Student: I want to learn what makes a nanobody better against one particular target, the tail assembly chaperone from Moraxella, which may be a single domain of the full protein.
Target sequence: MAKTLTDDELAQLERQEQEQAQAKQTQNEPDYAQDLSILFPNQSLLIGGKTVKLKEYAFVEWLALRQTYAPFIAKFTALMTASDDVLVDDVLAFFEDEFADLKGLLLASLDEPADFLDSLTLTEMESLMLGWWQVNKHFFMKSVVRAVRKNQTKSQSAGA
Starting nanobody: EVQLVESGGGLVQPGGSLRLSCAASGRTFSIDVMGWFRQAPGKGRELVASIVIFNGGTYYPDSVEGRFTISRDNAKRMVYLQMNSLRAEDTAVYYCAALADNLLGEEELYWGQGTQVTVSS

Computed backbone of the complex, before any changes:
């Protein structure tokens, strides 16, 4: 049985929605996400005493990067869709295995010279990789989400 | 998505110790920061420890500095809160929290169910 709202009921519903939104805004609600991230200033991390900034790719820049690094993105998408449990160490191992491509993606996100990466320790490089991921992951996660949706509508993908 | 399950709460005498555990499951690679909050009766939730996943940095408010230690075991997808020298004012429900991106790329705060810690003389 479908119910059609009267003009009075619509106005009341809209007023209730506005009051709820305003109450949320005027409640002095703590920003727990801000509290939790107190040590992570946006796009910066500390490497060897130096503050290093990572940038999100511009959209047009990403289109070029996506073309250049398509094999990397395909392999990453396969990693991320193989299991519901993907550990940090699994992704870091993948990044090490595919570093020839990842290096270009890292440098595109940095305002540092190309040789900056040559002297990083393992720990410093892992921090940079994770920071880069934090800044740019949404570009890569779109490929993963698309693949998940395709698998749900198809019972099969090209395999061996 | 990310799911968090706390354990390790209980009753302890003042000066005692407890170790809280938080098991993360799901897309744990997407987690940027994890931490512990507590909520005493009649009060809001307050942060007691946090750890940044990519650089390991930790933070503690003054009320727990030197007594509480947060740590992470990436292989087991666990975060721990070691609580030492417990006081009556530490009595609260303790919640594990994580910042992670959802499937739309939006940052979300995920909570566990909470675990009760009671410090009673």
């Amino acid at each position: 049985m479908a119910k059609t709202l009267t003009d009075d009921e619509l106005a009341q519903l809209e007023r209730q929605e506005q009051e709820q939104a305003q109450a949320k805004q005027t409640q002095n609600e703590p920003d727990y996400a801000q509290d939790l991230s107190i040590l992570f200033p946006n796009q910066s991390l500390l490497i060897g005493g130096k503050t290093v900034k990572l940038k999100e790719y511009a959209f047009v820049e990403w289109l070029a990067l996506r073309q250049t690094y398509a094999p990397f993105i395909a392999k990453f998408t396969a990693l991320m869709t193989a299991s519901d449990d993907v550990l940090v160490d699994d992704v870091l191992a993948f990044f090490e295995d595919e570093f020839a491509d990842l290096k270009g993606l890292l440098l595109a996100s940095l305002d540092e010279p190309a040789d900056f990466l040559d002297s990083l320790t393992l720990t410093e490089m892992e921090s940079l990789m994770l920071g880069w991921w934090q800044v740019n992951k949404h570009f890569f996660m779109k490929s993963v989400v698309r693949a998940v949706r395709k698998n749900q509508t198809k019972s099969q993908s090209a395999g061996a | 998505e990310v799911q968090l399950v706390e354990s390790g709460g209980g009753l302890v005498q003042p000066g005692g110790s407890l170790r809280l555990s938080c098991a993360a499951s799901g897309r744990t690679f997407s987690i940027d920061v994890m931490g512990w909050f507590r909520q005493a009766p009649g009060k809001g939730r307050e942060l007691v420890a946090s750890i940044v996943i990519f650089n390991g940095g930790t933070y503690y408010p003054d009320s727990v500095e030197g007594r509480f230690t947060i740590s992470r075991d990436n292989a087991k997808r666990m975060v721990y809160l070691q609580m030492n020298s417990l006081r009556a004012e530490d009595t609260a429900v303790y919640y594990c929290a994580a910042l992670a991106d959802n499937l739309l790329g939006e940052e979300e705060l995920y909570w566990g169910q909470g675990t009760q810690v009671t410090v009673s003389s």
How does the starting design sit on it?

Tutor: The model doesn't settle on a placement, so no contact in this design can be trusted yet. Structures and effects here are all computed, by comparing modelled interfaces, and none is measured. Positions count straight along each chain. The starting design is the first parent, and a mutant replaces it only when it is predicted to be better.

Student: The first mutant changes the third binding loop, CDR3: A to L at position 97 and L to I at position 109. What happens?

Tutor: It is predicted to weaken binding. Both mutations swap one greasy side chain for another, L97 being larger and I109 differently branched. Neither version has a trustworthy pose, so the contacts can't explain the drop.

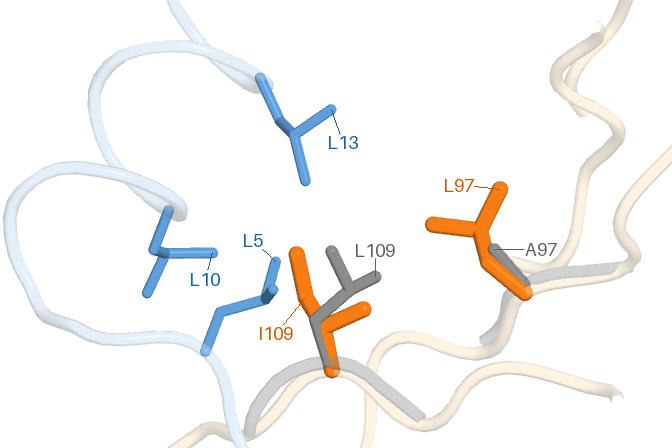
L to I at position 109 and A to L at position 97, with old side chains gray, new ones orange and target residues L5, L10 and L13 blue; the old binder is laid onto the new pose. Throughout, dashed lines are the polar contacts of just the one model drawn; a bond that most other predictions lack is treated as absent in the text.

Student: Next come F to I at position 29 in CDR1, and S to Y at position 50 and F to L at position 54, both in CDR2.

Tutor: This mutant, too, is predicted to weaken binding. Two aromatic rings become smaller aliphatic chains, while position 50 gains a ring. With no reliable pose on either side, the loss can't be assigned to any one of the three.

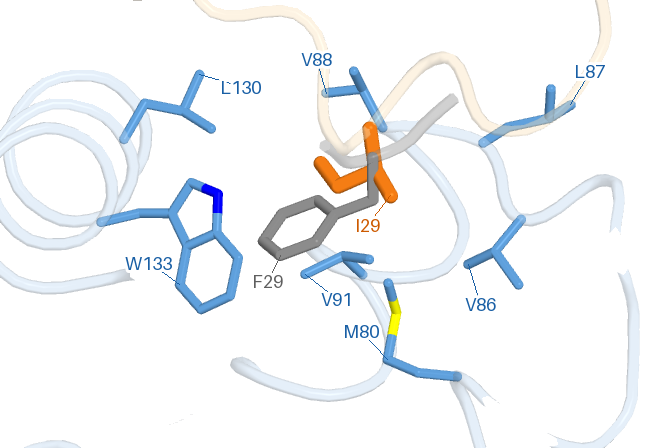
F to I at position 29, drawn with target residues M80, V86, L87, V88, V91, L130 and W133.

Student: What about D to E at position 32 in CDR1, with L to F at position 99 and L to A at position 109 in CDR3?

Tutor: Binding is again predicted to weaken. E32 keeps the negative charge on a longer chain, F99 adds a ring, and A109 removes most of a greasy side chain. The model places neither version firmly, so the cause stays open.

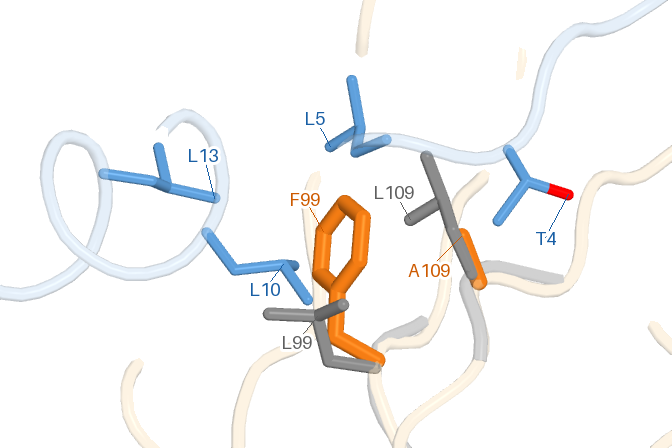
L to F at position 99 and L to A at position 109, near target residues T4, L5, L10 and L13, with the old binder laid onto the new pose.

Student: Now a single mutation in CDR3: L to W at position 104.

Tutor: It is predicted to leave binding about as it was, so the parent stays. W104 does find a modelled place against the target's V148, R149 and Q152, where L104 had no dependable contact. A large aromatic side chain can cover more surface, but here that brings no predicted gain.

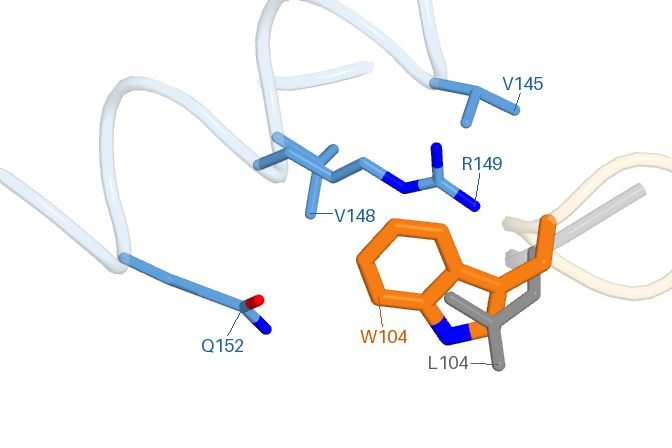
L to W at position 104, beside target residues V145, V148, R149 and Q152, with the old binder laid onto the new pose.

Student: And G to P at position 35, at the end of CDR1, together with I to F at position 53 in CDR2?

Tutor: The pair is predicted to weaken binding. No contacts are dependable before or after. Proline is rigid where glycine is flexible, so P35 may disturb the loop, but F53 changes too and the two can't be separated.

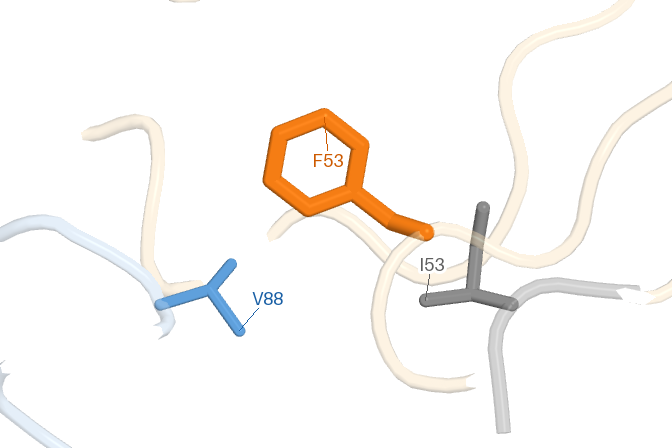
I to F at position 53, drawn with target residue V88.

Student: Then D to R at position 101 and L to F at position 103, both in CDR3.

Tutor: Predicted binding weakens here as well. R101 reverses a charge and F103 adds a ring, but with no settled pose, nothing shows which one matters.

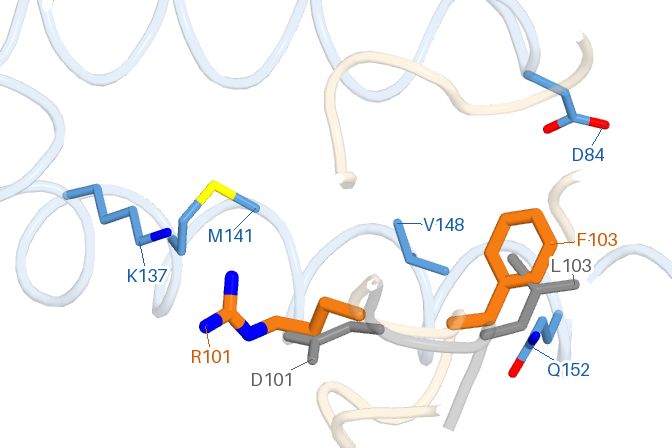
L to F at position 103 and D to R at position 101, near target residues D84, K137, M141, V148 and Q152, with the old binder laid onto the new pose.

Student: What does F to Q at position 54 in CDR2 do on its own?

Tutor: It is predicted to weaken binding, and this time one mutation carries the whole effect. Q is polar where F is greasy and aromatic, so the loop probably prefers the ring, though no reliable contact confirms it.

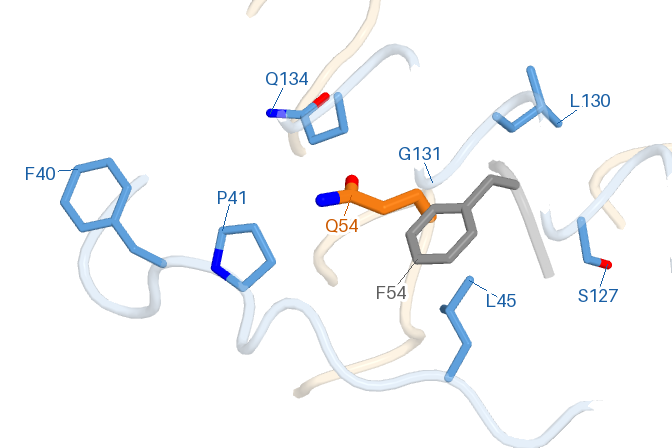
F to Q at position 54, drawn with target residues F40, P41, L45, S127, L130, G131 and Q134.

Student: The next mutant has F to D at position 29 and D to N at position 32 in CDR1, plus V to L at position 52 in CDR2.

Tutor: It is predicted to weaken binding. D29 puts a charge where a ring was, N32 removes a charge, and L52 is slightly larger than V. The pose is unsettled in both versions, so the blame can't be divided.

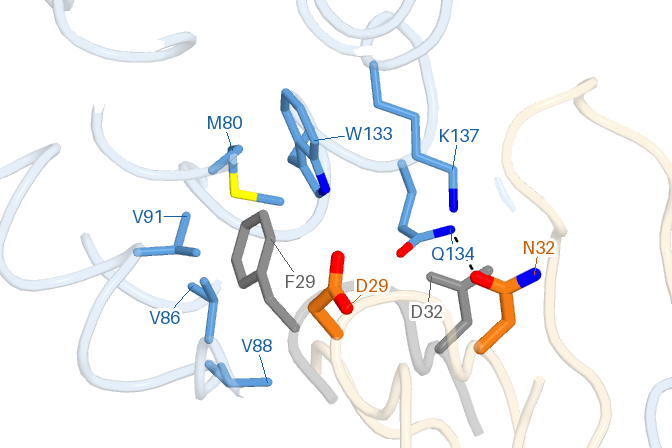
F to D at position 29 and D to N at position 32, drawn with target residues M80, V86, V88, V91, W133, Q134 and K137.

Student: Back to position 101 in CDR3, this time D to Y alone.

Tutor: This one is predicted to strengthen binding, and it becomes the parent. D101 had no dependable contact, whereas Y101 is modelled with a hydrogen bond to the target's H138 while resting against H138 and M141. Tyrosine probably suits this spot because it is both aromatic and polar.

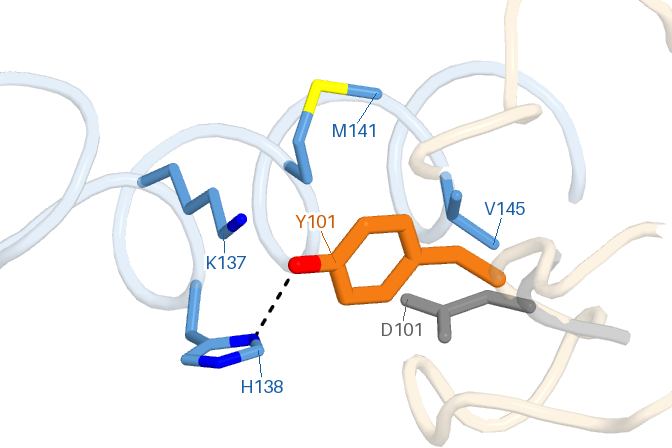
D to Y at position 101, beside target residues K137, H138, M141 and V145, with the old binder laid onto the new pose.

Student: On that new parent, what do F to S at position 54 in CDR2 and L to S at position 99 in CDR3 do?

Tutor: Together they are predicted to weaken binding greatly. In the parent, F54 lies against the target's V91, L130 and W133, and L99 against A33. The mutant has no dependable pose. Small, polar serines probably can't replace that greasy contact, though the two losses aren't separated.

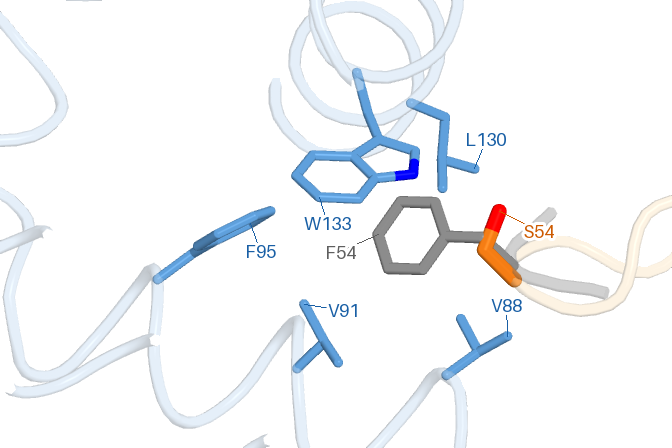
F to S at position 54, near target residues V88, V91, F95, L130 and W133, with the mutant laid onto the parent's pose.

Student: And T to R at position 28 with F to H at position 29, both in CDR1?

Tutor: The prediction is weaker binding. T28 only grazes D84, while F29 sits against M80, V144 and V148, and the mutant loses its settled pose. Histidine is more polar than phenylalanine, which may suit those greasy neighbors less, but R28 could share the blame.

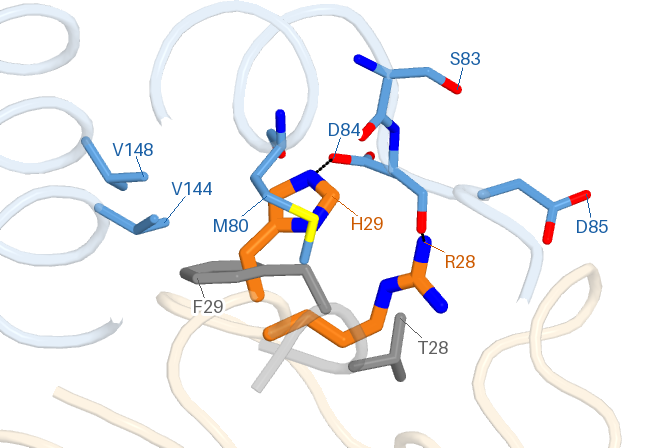
F to H at position 29 and T to R at position 28, drawn with target residues M80, S83, D84, D85, V144 and V148.

Student: Next, F to S at position 29 in CDR1 and E to P at position 107 in CDR3.

Tutor: This mutant is predicted to bind far more weakly. F29 loses its place against M80, V144 and V148, and E107 its place against H138, as the pose becomes unreliable. Serine offers little greasy surface, a likely part of the problem, but P107 changes at the same time.

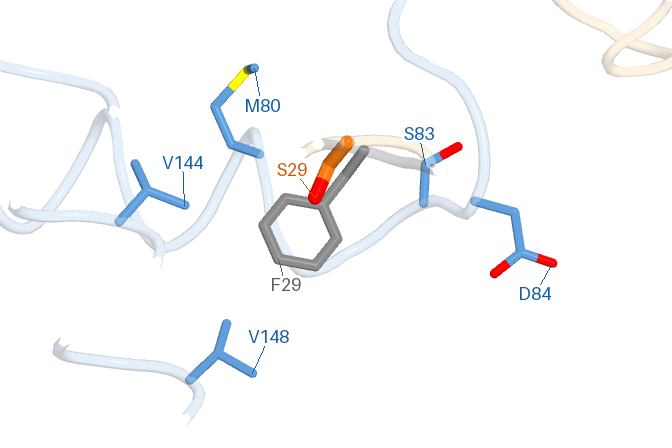
F to S at position 29, near target residues M80, S83, D84, V144 and V148, with the mutant laid onto the parent's pose.

Student: What about two changes in CDR2, S to P at position 50 and I to V at position 51?

Tutor: Predicted binding stays about the same, and so does the parent. S50 has a hydrogen bond to the backbone of L36 and touches its side; P50 rests on L36 and I38 instead. The binder's L47 also lets go of L36, and position 51 has no steady contact either way. The new greasy contact may roughly offset what is lost.

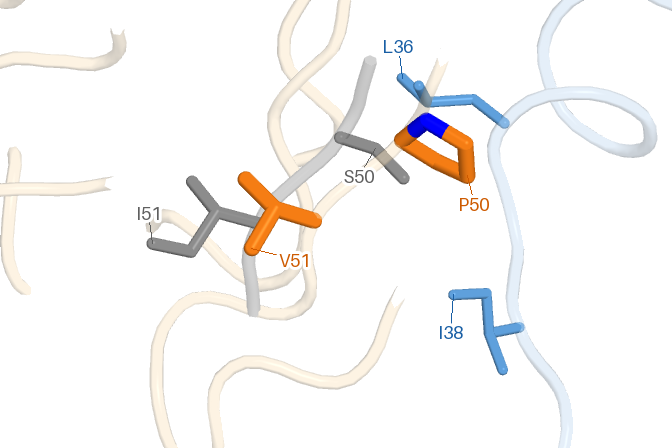
S to P at position 50 and I to V at position 51, drawn with target residues L36 and I38.

Student: Now S to F at position 30 in CDR1, with L to W at position 104 in CDR3.

Tutor: The pair is predicted to strengthen binding greatly, and it becomes the parent. S30 only grazed M141, but F30 lies against M80, M141, V144 and V145. Nearby, F29 gives up V144 and gains V88, V91 and W133. W104 merely skims V145 and R149. The greasy ring at position 30 probably contributes much of the gain, but no mutant tests it alone.

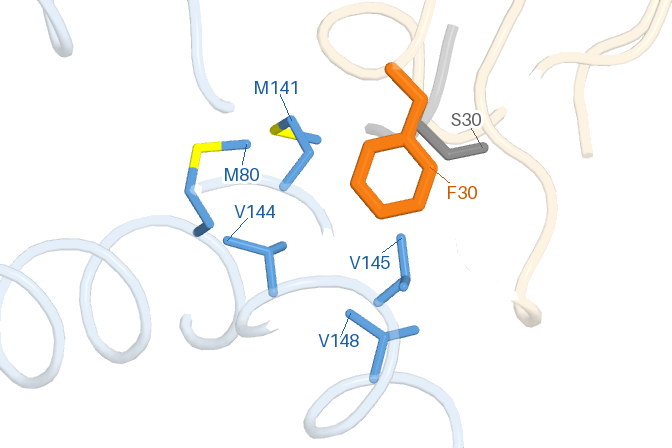
S to F at position 30, drawn with target residues M80, M141, V144, V145 and V148.

Student: Three in CDR3 next: A to M at position 98, Y to N at position 101 and E to T at position 107.

Tutor: They are predicted to weaken binding. N101 keeps M141 but loses the hydrogen bond and contact with H138. T107 trades its contact with H138 for a hydrogen bond to K137, and position 98 only grazes L36 throughout. The pose shifts, taking F29 away from V88, V91 and W133. Losing the tyrosine ring may matter, but the shift blurs the cause.

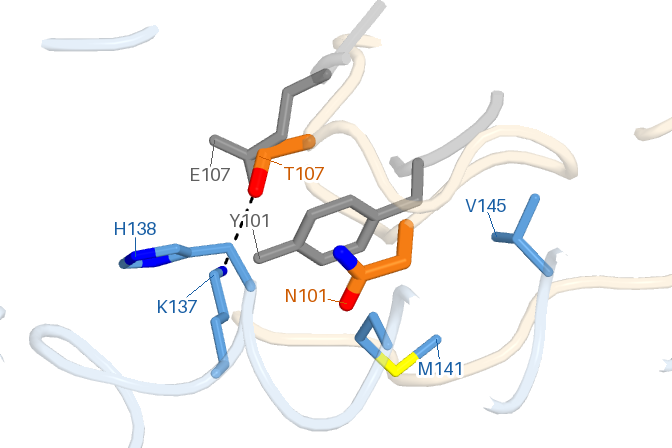
Y to N at position 101 and E to T at position 107, drawn with target residues K137, H138, M141 and V145.

Student: How about G to P at position 35, I to N at position 51 and L to I at position 109?

Tutor: That mutant is predicted to bind far more weakly, with no trustworthy pose left. In the parent, L109 rests on Y32, G35 only skims L36, and I51 has no steady contact. Such modest contacts don't explain so large a fall; a disturbed loop shape is possible, and the culprit is unknown.

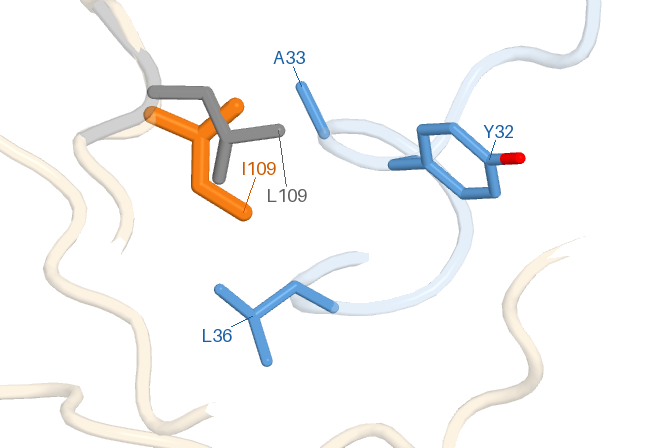
L to I at position 109, near target residues Y32, A33 and L36, with the mutant laid onto the parent's pose.

Student: And D to M at position 32 in CDR1, by itself?

Tutor: It is predicted to weaken binding greatly. D32 forms a salt bridge with K137 and a hydrogen bond to Q134. M32 touches F40 and Q134 instead, and the pose shifts, costing F30 its contacts with V144 and V145. Methionine has no charge to pair with K137, which is probably central to the loss.

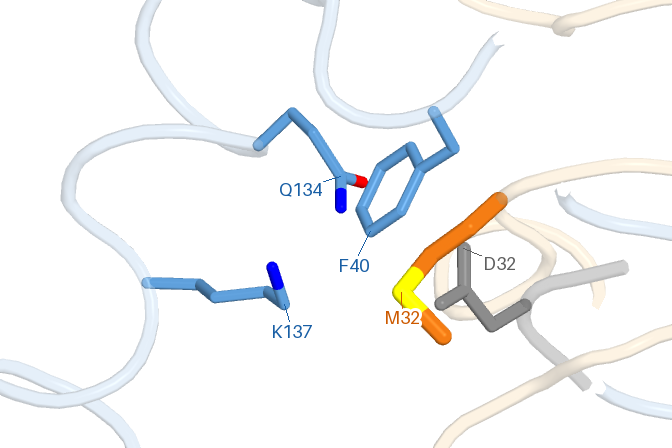
D to M at position 32, drawn with target residues F40, Q134 and K137.

Student: One more: V to I at position 33 in CDR1, N to V at position 55 in CDR2 and L to F at position 99 in CDR3.

Tutor: The trio is predicted to strengthen binding, and it becomes the parent. I33 keeps L36 but swaps F40 for S37, V55 moves from L130 to Q134, and F99 stays against A33. Y101 gains K137, while F54 loses V91, L92 and F95. These mixed changes don't clearly explain the gain, and no single mutation can claim it.

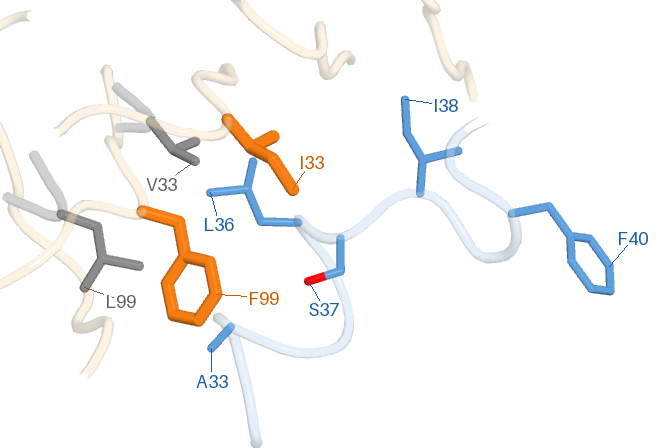
V to I at position 33 and L to F at position 99, drawn with target residues A33, L36, S37, I38 and F40.

Student: So which design ends up best?

Tutor: This last one, which is predicted to bind far more strongly than the starting design and has a confidently modelled interface.
Final nanobody: EVQLVESGGGLVQPGGSLRLSCAASGRTFFIDIMGWFRQAPGKGRELVASIVIFVGGTYYPDSVEGRFTISRDNAKRMVYLQMNSLRAEDTAVYYCAAFAYNLWGEEELYWGQGTQVTVSS

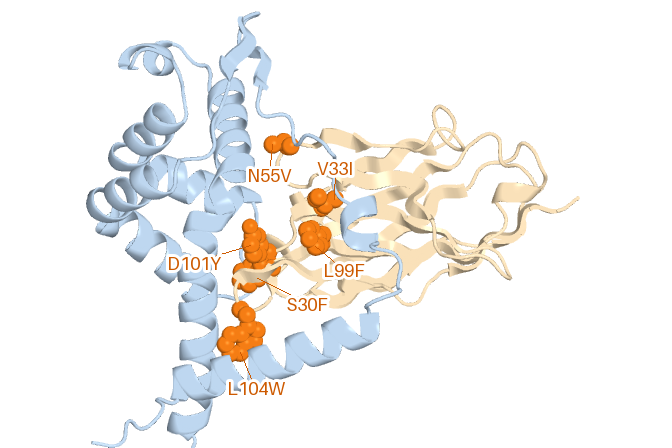
The whole final complex, with the target pale blue, the binder pale orange and the side chains that differ from the start shown as orange spheres.

Student: What, then, does this target want from a binder?

Tutor: The predictions favor large greasy side chains from CDR1 and CDR2. F29 and F30 cover a patch that includes M80, V88, W133, M141, V144 and V145, and F54 joins them at V88 and W133. Every replacement tried at 29 or 54 is predicted to weaken binding, though only F to Q at position 54 is tested alone.

Beside that patch, position 32 needs a negative charge for K137. D is the best choice seen: M alone is strongly unfavorable, and E and N appear only in weaker mutants with other mutations.

In CDR3, Y suits position 101, against K137 and M141 in the final model. Position 109 seems to prefer L, which meets Y32 and A33, but its replacements always came in company. F99 and W104 belong to the best design, yet their own value is unproven: F99 also appears in a weaker mutant, and W104 alone changes little.

In the framework, R77 pairs with the target's D85, a contact worth keeping. What to avoid is polar or shrunken side chains facing the greasy patch, loss of the charge at position 32, and, more tentatively, proline at position 35, which appears only in weaker mutants. E106 also sits near the target's E19, so more negative charge there looks unwise, though no mutant tests it.